Biochemist: Which surface of the target, a RES family NAD+ phosphorylase from Bacteroidota, does this 89-residue minibinder cover?

The target: MEVYRITQEKYADDLSGNGARLFGGRWNSEDFFMIYSASSRSLALLEILAHAPAKILQEKTYLLITLKVPVTIAPLQIEVSKLPIGWDAPDIRLFTQKTGDKFLMEQNNLLLSVPSVIMPEEHNLLINPLHLKMKEVKIIHKRKIYFDKRISENI

The starting binder: GIEEELKELLKKYKNNGESKKILELFKEVQETGDKETKKKILFSFFKMVRSVLKKMGNKKLYEKGIKILKKVLVKYSDLDLEEFFYFLF

Computed backbone of the complex, before any changes:
Amino acid sequence: MEVYRITQEKYADDLSGNGARLFGGRWNSEDFFMIYSASSRSLALLEILAHAPAKILQEKTYLLITLKVPVTIAPLQIEVSKLPIGWDAPDIRLFTQKTGDKFLMEQNNLLLSVPSVIMPEEHNLLINPLHLKMKEVKIIHKRKIYFDKRISENI
Amino acid sequence: GIEEELKELLKKYKNNGESKKILELFKEVQETGDKETKKKILFSFFKMVRSVLKKMGNKKLYEKGIKILKKVLVKYSDLDLEEFFYFLF
């Protein structure tokens, strides 16, 4: 199975999950390691356009990273229908962080499939970098990605 | 500029001790020459702004605060601040 990340060139080979550790993310508390990836290239693009400043995206070199992940263990799936109302609020992360932290601590699955806040009908695939199967995760493709000024200026 | 936008946002927040600390952190990062020290000050600054925005509980003010934080990331784009993007989503 293939999953996708967009990162600055200097972090293209970093599969530690350390980027999410400093502040936490929507699905992990501070000091937990999590790799955030998208189920499609277009979703990965939407995710970074939603939160990164357009000027930084234009000034720095970003790569689209394709990861091959093992499918021997099914992803743990979180369905939007089972999430509490307001799970997607920008300032409310307690439930989603608790869910992700449990996934990371239990280590039953390599992958957590979560709804995208931007496109809830689609999913992001989060990777536990401390899972036994993490050694089977491989970078299979990298390419430079360009952010057209017309896209960033219109958002 | 950014300091004026921060002051305007923080006028709507009742705890002037936290507001004063946020403005002090922003001034301190501007006066510091060391990149690693700047990054540490910015870390504290972002956490405190997040705390204040959460306490204010207003969607429009939260969105204004996020826009200000994005301007700060642009201002200090010479620093390695990619981890700070996780704060914004």
């Amino acid at each position: 199975m293939e999953v996708y990340r967009i990162t600055q060139e200097k972090y293209a080979d970093d599969l530690s999950g350390n980027g999410a550790r400093l502040f936490g993310g929507r699905w992990n508390s501070e000091d937990f390691f999590m790799i955030y990836s998208a189920s499609s290239r277009s979703l990965a693009l939407l995710e970074i356009l939603a939160h990164a400043p357009a000027k930084i995206l234009q000034e720095k070199t970003y790569l689209l990273i394709t990861l091959k992940v093992p499918v021997t263990i099914a992803p743990l799936q979180i369905e939007v229908s089972k999430l509490p109302i307001g799970w997607d609020a920008p300032d409310i992360r307690l439930f989603t962080q608790k869910t992700g932290d449990k996934f990371l601590m239990e280590q039953n699955n390599l992958l957590l499939s979560v709804p995208s806040v931007i496109m809830p009908e689609e999913h992001n695939l989060l990777i536990n970098p401390l899972h036994l199967k993490m050694k089977e995760v491989k970078i299979i493709h990298k390419r430079k990605i360009y952010f057209d000024k017309r896209i960033s200026e219109n958002i | 500029g950014i300091e004026e936008e921060l002051k305007e946002l923080l006028k709507k927040y009742k705890n002037n001790g936290e507001s004063k600390k946020i403005l002090e952190l922003f001034k301190e990062v501007q006066e510091t020459g060391d990149k690693e020290t700047k990054k540490k000050i910015l870390f504290s600054f972002f956490k405190m702004v997040r705390s204040v925005l959460k306490k204010m509980g207003n969607k429009k003010l939260y969105e204004k605060g996020i826009k200000i934080l994005k301007k700060v990331l642009v201002k200090y784009s010479d620093l390695d601040l990619e981890e700070f993007f996780y704060f914004l989503f």

Structural biologist: A patch of loops with neighboring helices and strands, including the target's L22 and F23, the stretch from A50 to I56, and P90 to R93. All structures here are models, and the binding effects are predicted from them rather than measured.

Biochemist: Each round is compared with the reference, the best design so far. First come binder substitutions Y62W and D80W. Y62 rests on target P90 and D91, hydrogen-bonding to the P90 backbone; D80 salt-bridges to target K10 and hydrogen-bonds to Y11. Should we consider this a downgrade?

Structural biologist: Yes, a predicted downgrade. W62 still touches target P90 and D91, and W80 lies against target Q8 and K10, but those polar bonds vanish. Bulk probably cannot replace them, though neither substitution is tested alone.

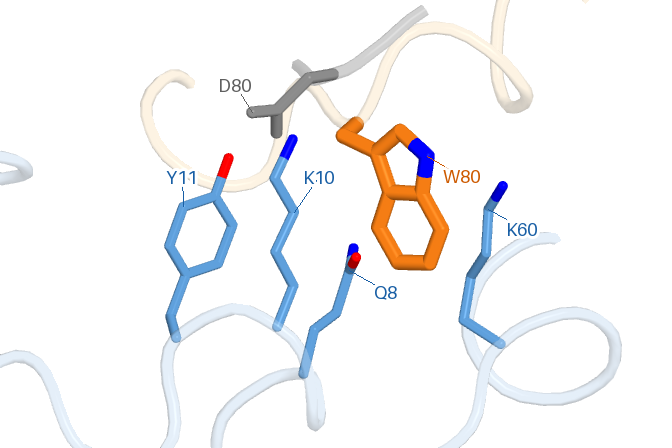
D80W, with the old side chain gray, the new one orange, and target Q8, K10, Y11 and K60 blue. Dashes in these pictures mark polar contacts in a single prediction; a bond that most other predictions lack is treated as absent in the text.

Biochemist: Binder K59 has no steady partner, while F89 touches target H51 and makes a backbone hydrogen bond to R93. Is K59R with F89Q an upgrade?

Structural biologist: Yes, it's a predicted upgrade, and both enter the reference. R59 reaches target P90 and Q89 stays against H51, although binder positions 87 and 89 lose their backbone bonds to target R93. Arginine's reach or glutamine's polarity could be responsible.

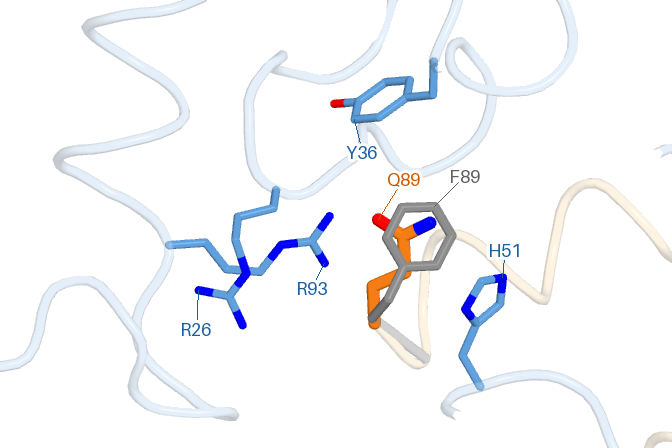
F89Q beside target R26, Y36, H51 and R93.

Biochemist: Binder K70 leans on target H51 and P53, and L73 also meets P53. Does K70A with L73K weaken or strengthen the grip?

Structural biologist: It greatly weakens the predicted grip. The binder cannot be placed reliably, so there are no new contacts to interpret. Shortening one side chain and charging the other may spoil the nonpolar cover over target P53.

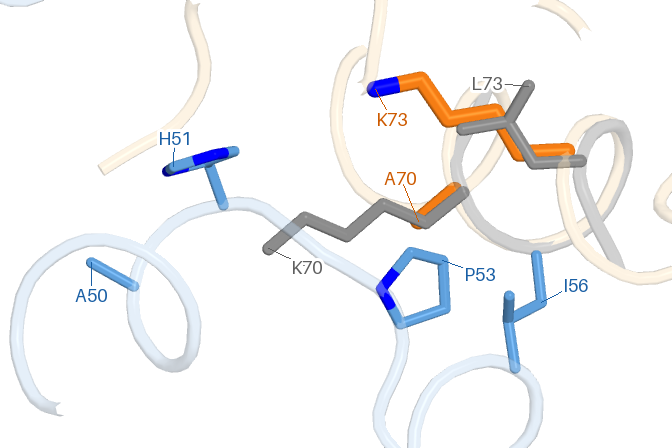
K70A and L73K laid onto the earlier design's pose, with target A50, H51, P53 and I56.

Biochemist: What's the outcome of K70Q alone, replacing that same lysine beside target H51 and P53?

Structural biologist: No meaningful predicted shift, so K70 stays. Q70 keeps the contact with target P53, and binder R59 gains a salt bridge to target D91. A positive charge at position 70 seems dispensable.

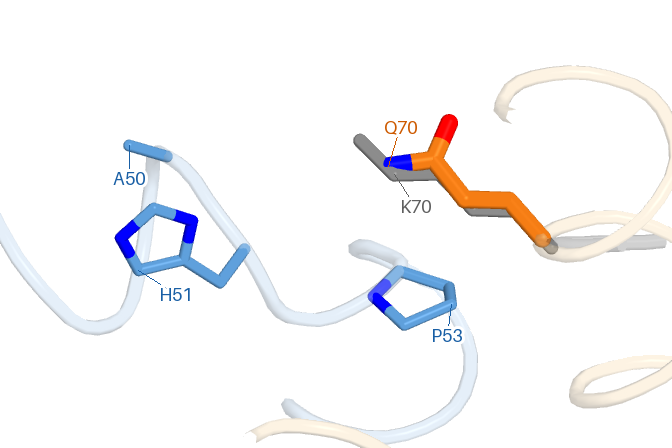
K70Q near target A50, H51 and P53.

Biochemist: Binder F84 sits against target L22 and F23. Suppose someone swaps in F84I. Would that be an upgrade?

Structural biologist: No, a computed downgrade. I84 touches target F23 but not L22, and regained backbone bonds to target R93 don't compensate. A broad aromatic ring probably fits this hydrophobic patch better than a branched chain.

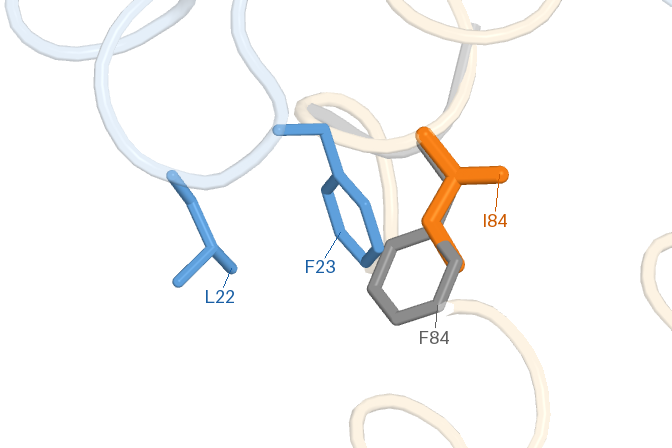
F84I with target L22 and F23.

Biochemist: Binder Y86 nestles against target G19, A20 and Y36. Does Y86L count as a downgrade?

Structural biologist: Yes, the predictions make it one. L86 reaches only target A20, and binder E83 loses touch with target G19. Leucine is probably too short to fill the space.

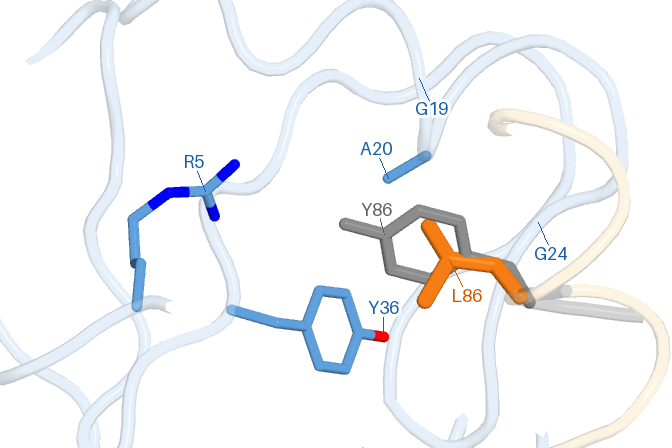
Y86L among target G19, A20, G24 and Y36.

Biochemist: Is Y86S, replacing the same ring against target G19, A20 and Y36, an upgrade over the reference?

Structural biologist: No, it's a modelled downgrade. S86 touches target A20 and hydrogen-bonds to the G24 backbone, but gives up G19 and Y36. Taken with leucine, this suggests that neither a hydroxyl nor hydrophobicity alone replaces tyrosine's large ring.

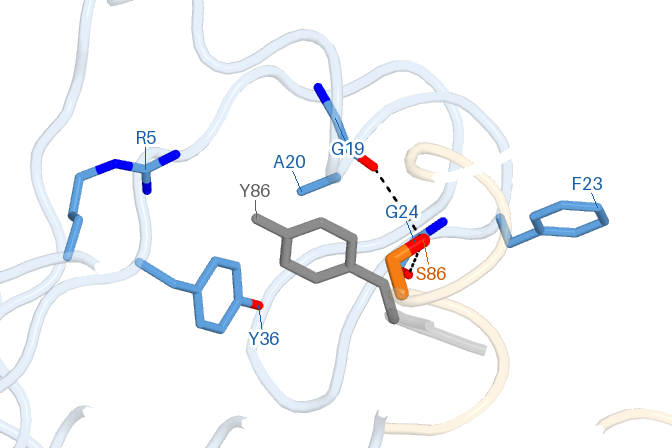
Y86S among target G19, A20, G24 and Y36.

Biochemist: Binder E63 makes no consistent contact with the target. Does E63L loosen or tighten the hold?

Structural biologist: It tightens the predicted hold and joins the reference. L63 settles on target P90, while binder R59 gains a salt bridge to target D91 and binder F87 regains its backbone bond to target R93. Leucine likely suits proline's nonpolar ring, and removing a negative charge near D91 may help.

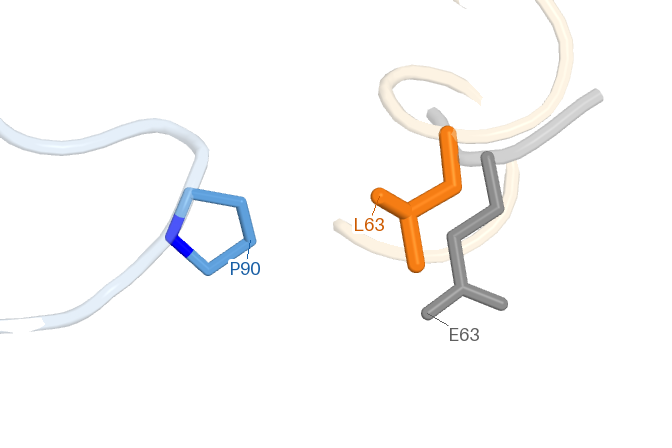
E63L next to target P90.

Biochemist: Binder F43 covers target L22 and F23. S77 touches target I56 and hydrogen-bonds to E59 and, through the backbone, K60. What comes of F43I with S77R?

Structural biologist: A predicted improvement, and both are carried forward. I43 keeps the same partners. R77 retains the backbone bond, lies along target K55, I56 and E59, and salt-bridges to E59. That may outweigh repulsion from K55, but the two substitutions' effects can't be separated.

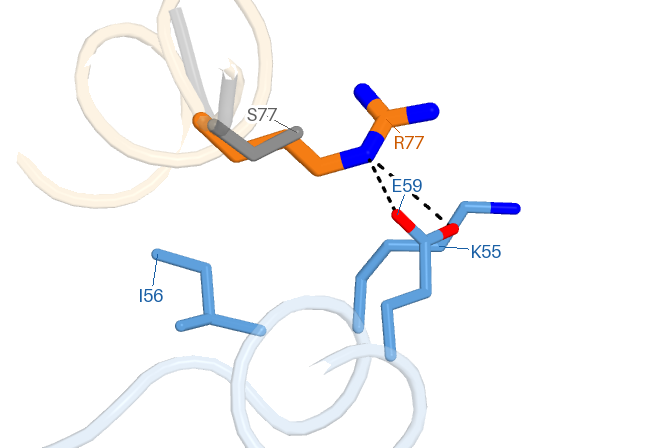
S77R alongside target K55, I56 and E59.

Biochemist: Binder F46 contacts target F23, and R59 lies over target P90 and D91, salt-bridging to the latter. Suppose F46A and R59Q go in. Would binding improve?

Structural biologist: No, it's expected to decline. A46 still touches target F23, and Q59 keeps both partners, with a hydrogen bond to D91 replacing the salt bridge. The smaller hydrophobic surface, the lost charge pairing, or both could explain it.

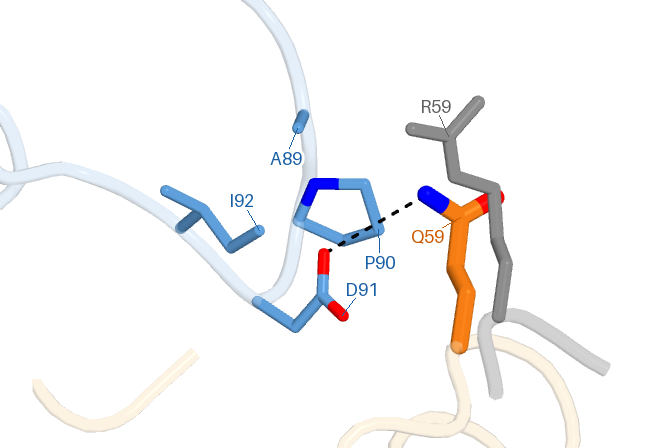
R59Q near target A89, P90, D91 and I92.

Biochemist: Binder Q89 now touches target Y36 and H51, hydrogen-bonds to the R26 backbone, and has a backbone bond to R93. Should the reversion Q89F be considered a downgrade?

Structural biologist: Yes, a computed downgrade. F89 keeps target H51 and R93 but loses Y36 and R26. This isolates position 89, and suggests that glutamine's amide supplies a useful hydrogen bond that a phenyl ring cannot.

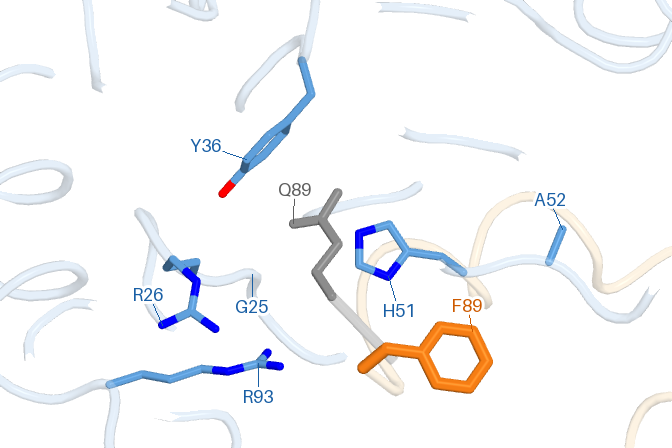
Q89F amid target R26, Y36, H51 and R93.

Biochemist: In this reference, binder F84 rests on target F23 alone. Is F84L an upgrade?

Structural biologist: No, it's a predicted downgrade. L84 still meets target F23, so its partner doesn't explain the drop. Elsewhere, binder L88 loses its packing against target H51, and binder D80 rearranges its contacts. As with isoleucine, the missing aromatic face may matter.

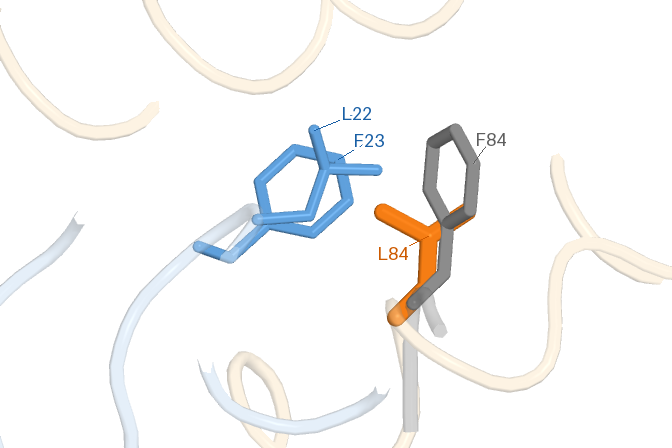
F84L with target L22 and F23.

Biochemist: Binder R59 engages target P90 and D91, and L73 touches target P53. Does R59A with L73F weaken or strengthen the grip?

Structural biologist: It weakens the modelled grip. F73 adds target I56, but A59 only grazes D91, and binder Y62 loses its hydrogen bond to target P90. Losing arginine's contacts plausibly outweighs the gain, though phenylalanine could also contribute to the decline.

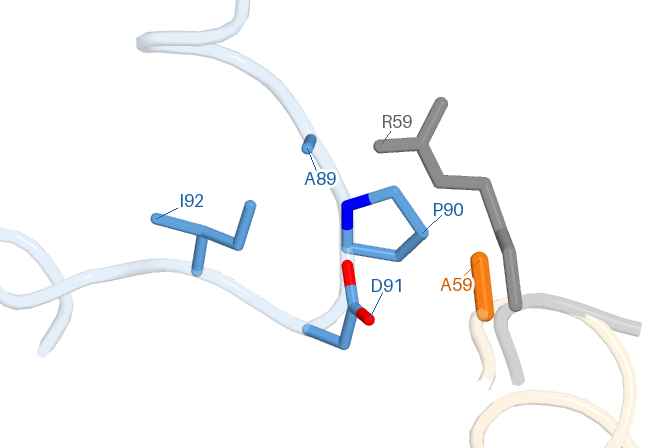
R59A near target A89, P90, D91 and I92.

Biochemist: What's the outcome of R59K with Q89N, changing the arginine paired with target D91 and the glutamine bonded to target R26?

Structural biologist: A reduction in predicted binding. K59 touches only target P90; N89 keeps target H51 and R93 but misses R26 and Y36. Charge and amide are both conserved, so reach and geometry probably matter at one or both positions.

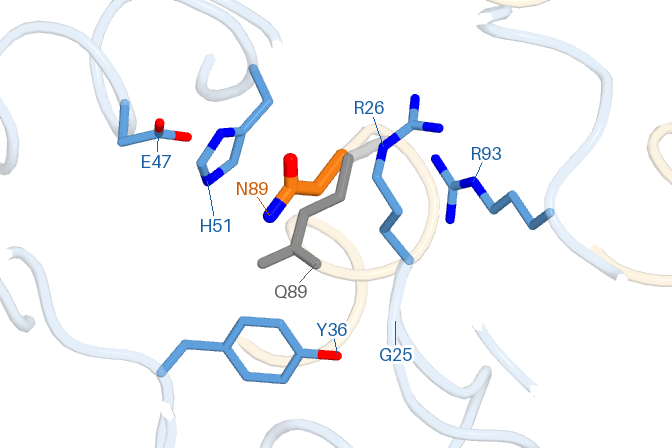
Q89N amid target R26, Y36, H51 and R93.

Biochemist: Binder L88 lies against target H51 and makes a backbone hydrogen bond to it. Suppose someone swaps in L88F. Would that be an upgrade?

Structural biologist: Yes, a predicted upgrade, and it becomes the reference. F88 keeps both interactions. Binder Y62 gains a hydrogen bond to target R93, while binder R50 loses a salt bridge to target E30. An aromatic ring may fit histidine's flat face better, though the contacts alone don't establish that.

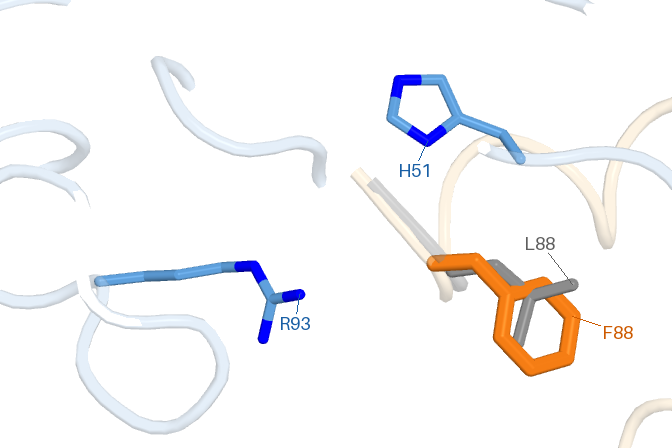
L88F beside target H51 and R93.

Biochemist: Which design comes out best overall?

Structural biologist: The one carrying F43I, K59R, E63L, S77R, L88F and F89Q. It is predicted to bind far better than the start, with a confidently modelled interface.

Its sequence: GIEEELKELLKKYKNNGESKKILELFKEVQETGDKETKKKILISFFKMVRSVLKKMGNRKLYLKGIKILKKVLVKYRDLDLEEFFYFFQ

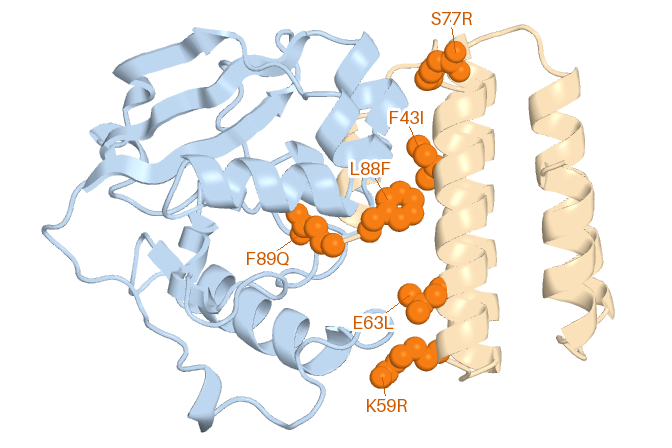
The final complex, with the target pale blue, the binder pale orange, and side chains that differ from the start as orange spheres.

Biochemist: So what does this target want from a binder?

Structural biologist: The predictions favor aromatic rings along the binder's fifth helix: F84 on target L22 and F23, Y86 against target G19, A20 and Y36, and F88 on target H51. They also favor nonpolar L63 over target P90, and Q89, whose amide reaches the target's R26 backbone. Binder arginines at 59 and 77, paired with target D91 and E59, look useful too, although neither is tested alone.

They argue against smaller, nonaromatic side chains at binder positions 84 and 86, and against phenylalanine at 89. Paired substitutions suggest keeping the polar bonds of binder Y62 and D80, and avoiding a shorter residue at 59. Over target P53, glutamine is tolerated at binder position 70, but alanine there combined with lysine at 73 brings the largest predicted loss.